Q: A glutamate on one of the target's strands sits amid hydrogen bonds from a nanobody's CDR2 loop. The target is a STAS/SEC14 domain-containing protein from Cytophagales, with this sequence: MAVVHKSAALIIHYHAATAVLEAEWLGFVSSEQLRSGLQELLRHGRLRRVRGWIANHKQMRTIRLDDQEWMLEQFIPRVAELPLVRLGLVYSDDPLNRMAIKRVISSGSKMLPCQIEFFSETQQAQQWVGEGATNALPQL

The nanobody starts as: QVQLVESGGGLVQPGGRLRLSCAASGFSFSLARMQWYRQSPGTERELVAAIGQWSGALDYGDSVKGRFTISRDNAKTTVYLEMNSLKPEDTATYYCSADRYGVNYWGRGTQVTVSS

In silico complex, binder last:
């Protein structure tokens, strides 16, 4: 596991053995930080042809309505272009974030051809997403 | 008040099958990750199977993969464990568990004994 991007609001981890990308969001994230961070995630996702994605919101505060709309219109359709098998989302400790993310996923999930699941703990998401990415590979 | 009530345990011969049920009440069942754990005397509880609340994502312990199947019925607020090809090593108390945002609730357990 390697850190491939680090800022005040976002740490991006890459799990090379499984081709899994993990976005770890931290604290209150401004619209600029969110949108630029999500674009950076897309860049890494395309570059590495990732098969699994972990959206780790554990320590993330709520997301503004305008940003939720931007995610649905500009971000989710681009994620759908990736060869993802599984998308695991880790619940935030902040109930308002949990509500915002569920709204985005409920509205956007029809565009996503991967299996989506929510988890309370990062380890659960890492195990499930990693397993799915590994099982999709042709193996003996 | 959260309640998880397991049933369906019992004595069965090796190679046999059992179906466990866990009736849940007192919480938003559809929002909880549902789990089966088991424990033999002198050991720690181990995960047997889990099923997610959003898409039904499955997780199985290595020793039960291919033999056990977890399922859920949100309308009946019930989770099931179908156990096939049972072995003496499967002898344990089986516990139903519900995870809501990291808070875990536990049933009192049901005994499964696999013995000739």
């Amino acid at each position: 596991m390697a850190v491939v991007h680090k800022s005040a609001a976002l740490i991006i981890h890459y799990h090379a053995a499984t081709a899994v990308l993990e976005a770890e969001w931290l604290g209150f994230v401004s619209s600029e930080q969110l949108r630029s961070g999500l674009q950076e995630l897309l860049r890494h996702g395309r570059l590495r042809r990732v098969r699994g994605w972990i959206a780790n919101h554990k320590q993330m505060r709520t997301i503004r309505l305008d940003d939720q709309e931007w995610m649905l219109e500009q971000f989710i359709p681009r994620v759908a272009e990736l060869p993802l098998v599984r998308l695991g989302l880790v619940y935030s400790d902040d109930p308002l974030n949990r509500m915002a993310i569920k709204r985005v996923i409920s509205s956007g999930s029809k565009m996503l051809p991967c299996q989506i699941e929510f988890f309370s703990e990062t380890q659960q998401a890492q195990q499930w997403v990693g397993e799915g990415a590994t099982n999709a590979l042709p193996q003996l | 008040q959260v309640q998880l009530v397991e049933s369906g345990g019992g004595l069965v011969q090796p190679g046999g099958r059992l179906r466990l049920s866990c009736a849940a009440s007192g919480f938003s069942f559809s929002l909880a990750r549902m789990q089966w754990y088991r424990q033999s005397p002198g050991t720690e509880r181990e995960l047997v199977a889990a099923i997610g609340q959003w898409s039904g994502a499955l997780d199985y312990g290595d020793s039960v993969k291919g033999r056990f199947t977890i399922s859920r019925d949100n309308a009946k607020t019930t989770v099931y464990l179908e156990m096939n090809s049972l072995k003496p090593e499967d002898t344990a108390t089986y516990y139903c568990s519900a995870d809501r945002y990291g808070v875990n609730y536990w049933g009192r357990g049901t005994q499964v004994t696999v013995s000739s």

How should I read its mutants?

A: All structures and effects come from computation, with no experiment behind them. Numbering is sequential along each chain, so that glutamate is Glu117. Every mutation is in the binder and is compared with the parent sequence, the best design so far.

Q: Tell me if lysine in place of Ser55 compromises binding.

A: Yes, severely, the prediction says. This CDR2 serine hydrogen-bonds to the target's Glu117 and Ile116 backbone. With lysine, no reliable complex emerges, perhaps because a long side chain cannot fit so near the strand.

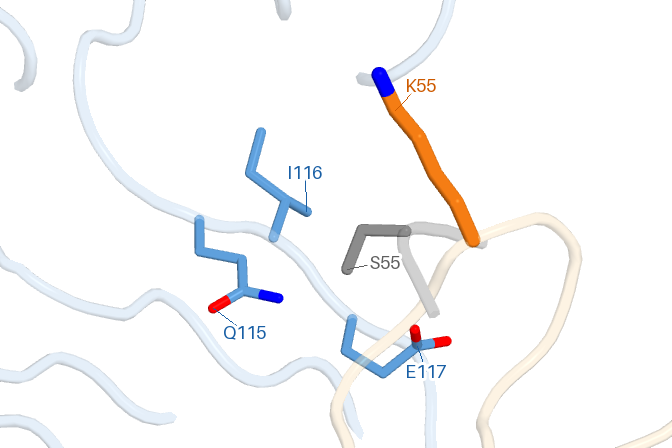
Lysine in place of Ser55, overlaid on the parent's pose near Gln115, Ile116 and Glu117, with the old side chain gray, the new orange and target residues blue. In every panel, a dashed line is a polar contact in that particular model; only those that persist from model to model count as bonds in the text.

Q: Could threonine in place of Gly102 weaken the interaction?

A: Yes, it likely weakens it greatly. This CDR3 glycine's backbone hydrogen-bonds to the target's Ser120. The mutant's placement is uncertain; a branched side chain may disturb that close approach.

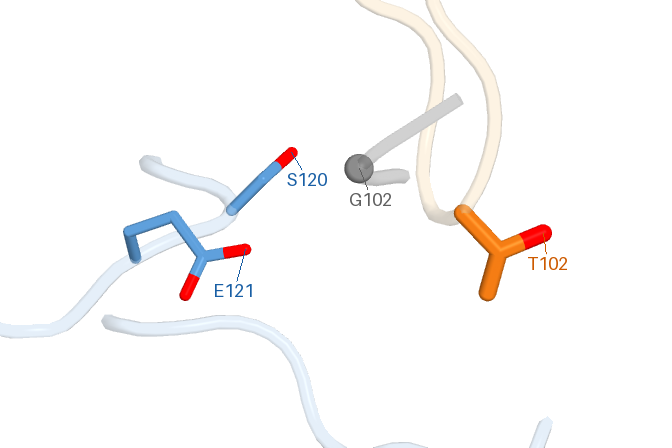
Threonine in place of Gly102, overlaid on the parent's pose near target Ser120 and Glu121.

Q: Is lysine in place of Leu58 an upgrade?

A: No, a large predicted downgrade, with no dependable binding arrangement. This CDR2 leucine only grazes the target's Trp128, so its contacts don't explain the loss.

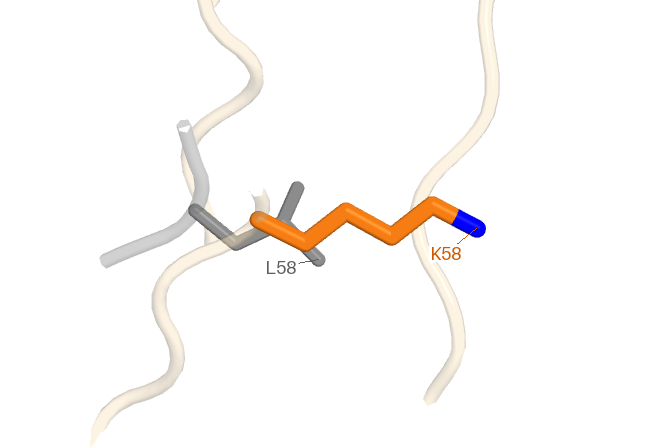
Lysine in place of Leu58, with no target residue close enough to show.

Q: Might the mutant with tryptophan in place of Leu58 bind more poorly?

A: Yes, far poorer binding is expected. A larger hydrophobic side chain could in principle extend leucine's faint contact, but no convincing complex forms.

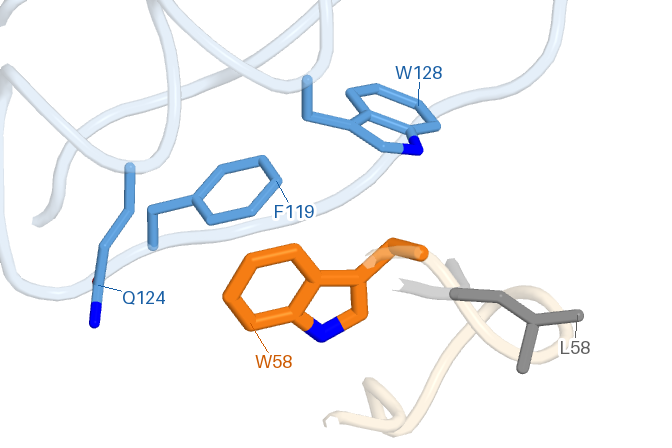
Tryptophan in place of Leu58, overlaid on the parent's pose near target Phe119, Gln124 and Trp128.

Q: Tell me if histidine in place of Leu58 compromises binding.

A: Yes, heavily, and again the modelled docking is unreliable. Since such different replacements all fare badly, leucine may support the binder's own loop shape.

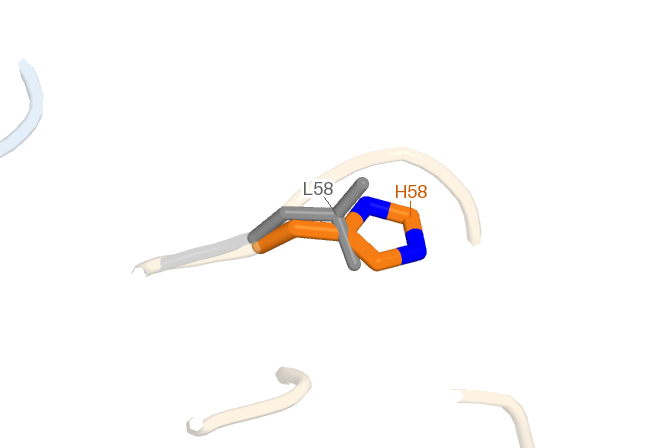
Histidine in place of Leu58, with no target residue within drawing range.

Q: Could arginine in place of Asp99 weaken the interaction?

A: Yes, probably by a lot. This CDR3 aspartate hydrogen-bonds to the target's Ser120. Arginine reverses the charge and adds length, and either could explain why the mutant finds no settled position.

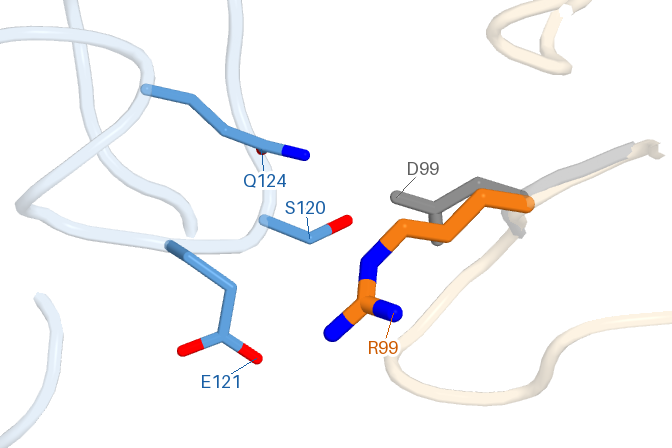
Arginine in place of Asp99, overlaid on the parent's pose near target Ser120, Glu121 and Gln124.

Q: Is tyrosine in place of Arg33 an upgrade?

A: No, a steep downgrade in the prediction. This CDR1 arginine rests against the target's Phe119. Tyrosine yields no trustworthy complex, possibly because a rigid ring cannot fit where a flexible chain does.

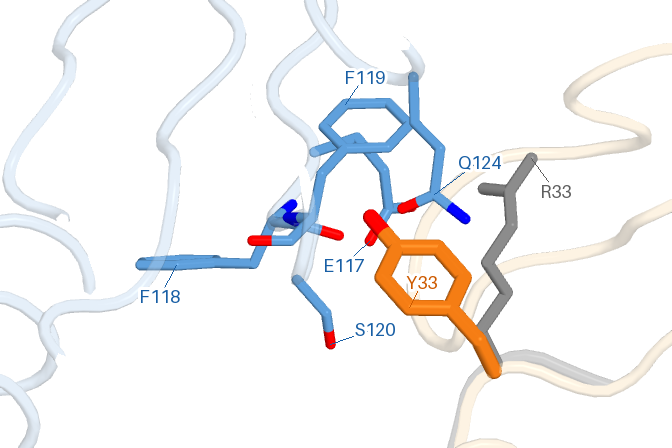
Tyrosine in place of Arg33, overlaid on the parent's pose near target Glu117 to Ser120 and Gln124.

Q: Might the mutant with isoleucine in place of Gly52 bind more poorly?

A: Yes, much poorer binding is expected. This CDR2 glycine just brushes the target's Glu117. The mutant cannot be placed with confidence, which suggests little room for a side chain.

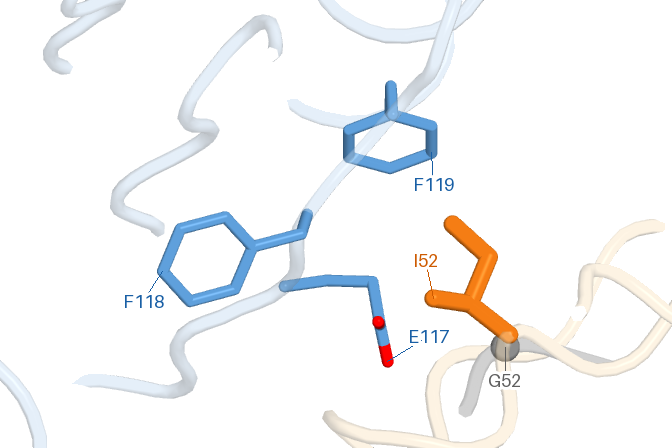
Isoleucine in place of Gly52, overlaid on the parent's pose near target Glu117, Phe118 and Phe119.

Q: Tell me if isoleucine in place of Trp54 compromises binding.

A: Yes, predicted binding falls sharply. This CDR2 tryptophan lies between a target helix (Lys102, Ile105, Ser106) and strand (Ile116, Glu117, Phe118). Isoleucine gives no credible complex; though hydrophobic, it is probably too small to span them.

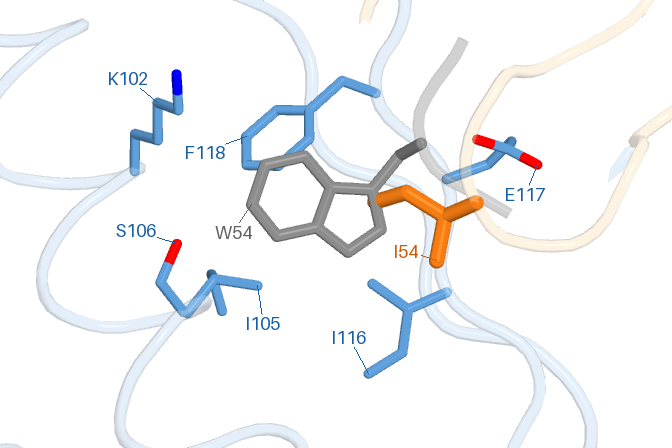
Isoleucine in place of Trp54, with target Lys102, Ile105, Ser106 and Ile116 to Phe118.

Q: Could leucine in place of Asp59 weaken the interaction?

A: Unlikely; it should strengthen it. The CDR2 aspartate hydrogen-bonds to the target's Gln127, whereas leucine nestles against Gln124, Gln127 and Trp128, a helical surface that seems to suit a nonpolar partner.

The binder's Arg33 and Gln35 also gain hydrogen bonds to target Gln124, and its Tyr60 backbone gains one to Gln127, while its Gln53 loses one to the target's Phe118 backbone. This mutant becomes the parent sequence.

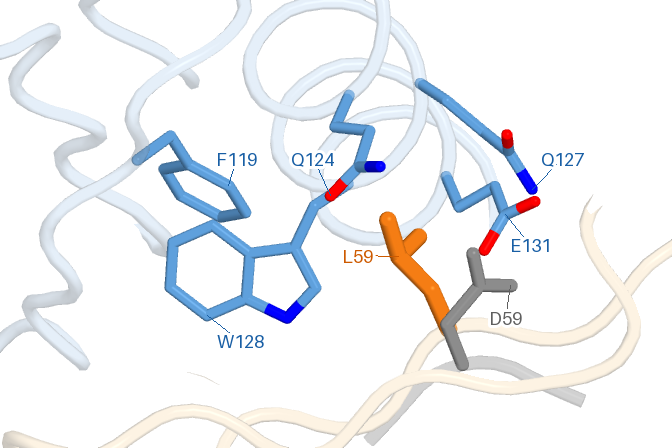
Leucine in place of Asp59, with target Phe119, Gln124, Gln127, Trp128 and Glu131.

Q: Is aspartate in place of Tyr101 an upgrade?

A: No, a major predicted downgrade. This CDR3 tyrosine leans on the target's Tyr91 and Arg98. Aspartate instead forms a salt bridge with target Lys102 and a backbone hydrogen bond to Arg98. The binder's Tyr37 replaces Gln35 in bonding to target Gln124, and its Gly102 loses hold of Ser120. The new charge pair apparently cannot repay the lost aromatic packing.

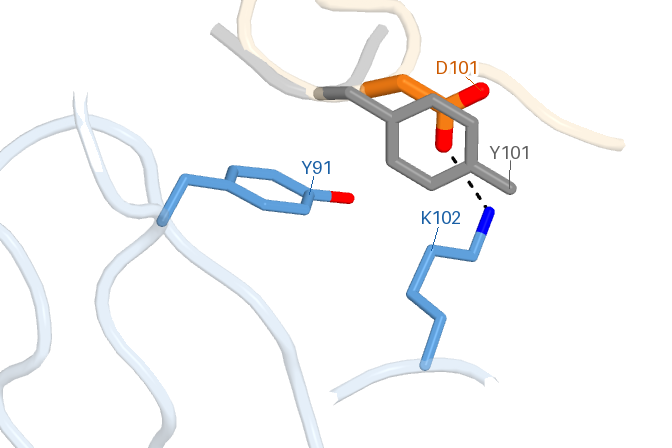
Aspartate in place of Tyr101, with the parent overlaid on the new pose near target Tyr91 and Lys102.

Q: Might the mutant with lysine in place of Gly52 bind more poorly?

A: Yes, far poorer binding is expected, with no clear docking position. The target's nearby Glu117 offers an opposite charge, but as with isoleucine, space seems to be the limit.

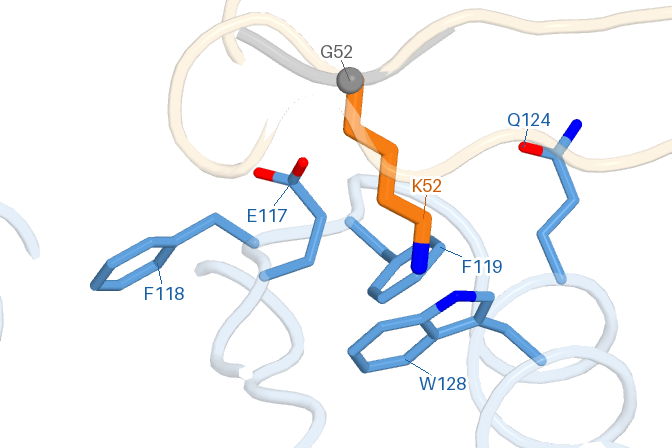
Lysine in place of Gly52, overlaid on the parent's pose near target Glu117 to Phe119, Gln124 and Trp128.

Q: Tell me if arginine in place of Ser55 compromises binding.

A: Yes, drastically, by prediction. In this parent, serine bonds to the target's Gln115 as well as Ile116 and Glu117. Arginine, like lysine, leaves the complex ill-defined, suggesting that a compact hydroxyl suits this spot better than a long cation.

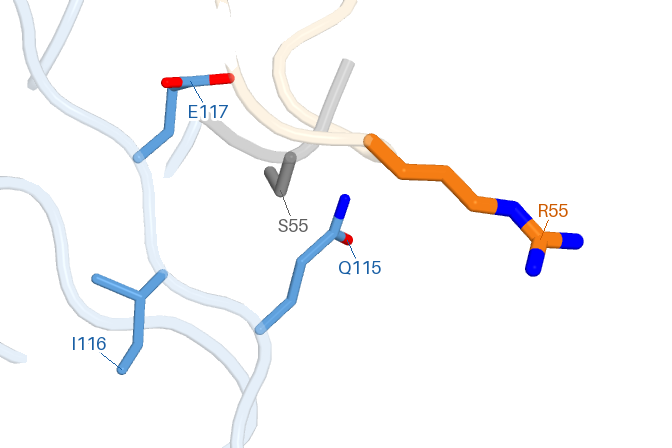
Arginine in place of Ser55, overlaid on the parent's pose near target Gln115, Ile116 and Glu117.

Q: Could serine in place of Arg33 weaken the interaction?

A: Yes, it likely does. Arginine now touches the target's Phe119 and hydrogen-bonds to Gln124. Serine, presumably too short, keeps no lasting contact, and the binder's Gln35 also loses its bond to Gln124.

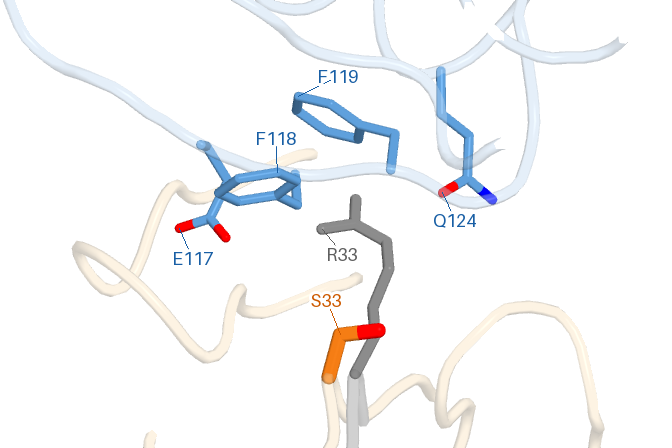
Serine in place of Arg33, with target Glu117 to Phe119 and Gln124.

Q: Is arginine in place of Gly102 an upgrade?

A: No, a predicted downgrade. Arginine gains a salt bridge with the target's Asp93 but gives up glycine's backbone bond to Ser120. Together with threonine, this suggests the loop sits best without a side chain here.

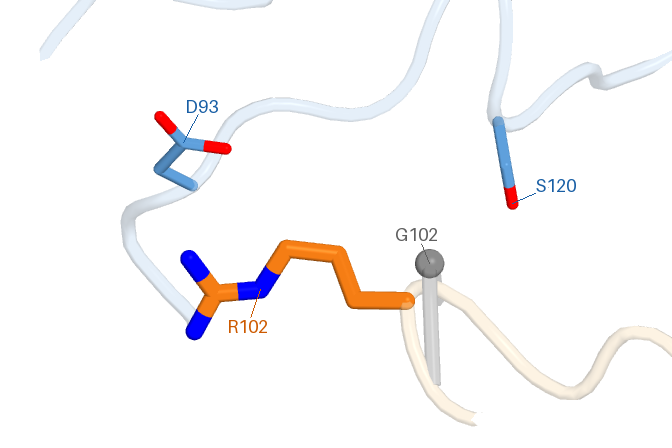
Arginine in place of Gly102, with target Asp93 and Ser120.

Q: Might the mutant with asparagine in place of Asp99 bind more poorly?

A: Yes, poorer binding is expected. Both residues hydrogen-bond to the target's Ser120, so the contacts leave this unexplained. Asparagine and arginine both remove the negative charge, which may matter.

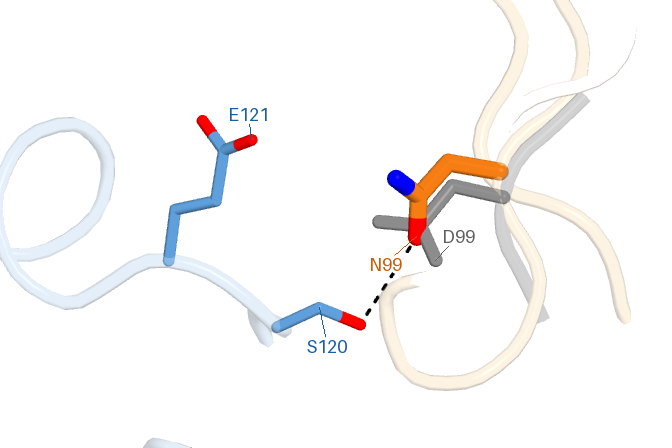
Asparagine in place of Asp99, with target Ser120 and Glu121.

Q: Tell me if glutamine in place of Arg33 compromises binding.

A: It doesn't; it is predicted to strengthen it, and the mutation is kept. Glutamine retains the hydrogen bond to the target's Gln124, although the packing on Phe119 and the bond from the binder's Gln35 to Gln124 disappear. It may offer the reach serine lacks without arginine's charge or tyrosine's bulk.

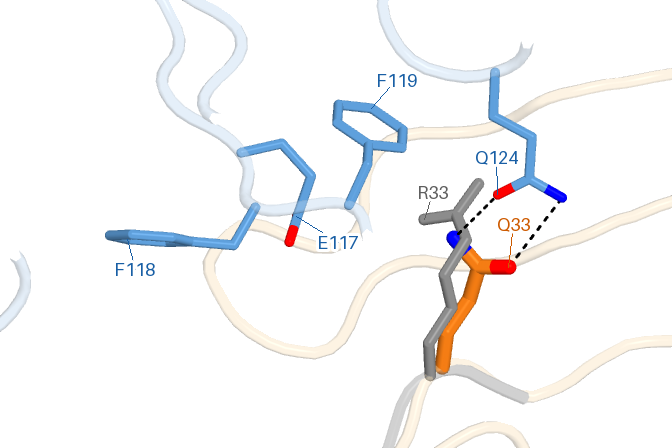
Glutamine in place of Arg33, with target Glu117 to Phe119 and Gln124.

Q: Which design comes out best overall?

A: The one with leucine in place of Asp59 and glutamine in place of Arg33. It is predicted to bind far better than the starting design, through a confidently modelled interface. Its sequence is: QVQLVESGGGLVQPGGRLRLSCAASGFSFSLAQMQWYRQSPGTERELVAAIGQWSGALLYGDSVKGRFTISRDNAKTTVYLEMNSLKPEDTATYYCSADRYGVNYWGRGTQVTVSS

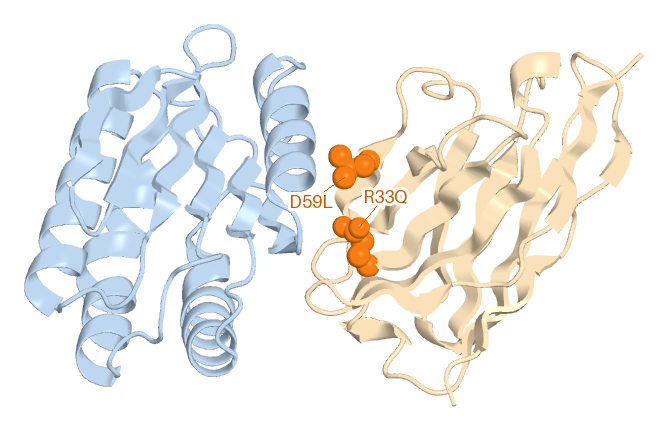
The whole final complex, with the target pale blue, the binder pale orange and the changed side chains as orange spheres.

Q: What does this target want from a binder?

A: The predictions favor a CDR2 held close to the target's Glu117 strand by hydrogen bonds from binder positions 54 to 57, with a large aromatic at 54, a small hydroxyl at 55 and glycine at 52. Against the target helix bearing Gln124, Gln127 and Trp128, they favor nonpolar leucine at binder position 59 and a neutral, medium-length hydrogen-bonding side chain at 33. In CDR3, they favor Asp99 and Gly102 facing the target's Ser120, and an aromatic at 101 against its Tyr91 and Arg98.

They argue against bulk at binder positions 52, 55 and 102, shrinking Trp54, replacing Leu58 despite its slight contact, and trading existing packing or backbone bonds for a salt bridge.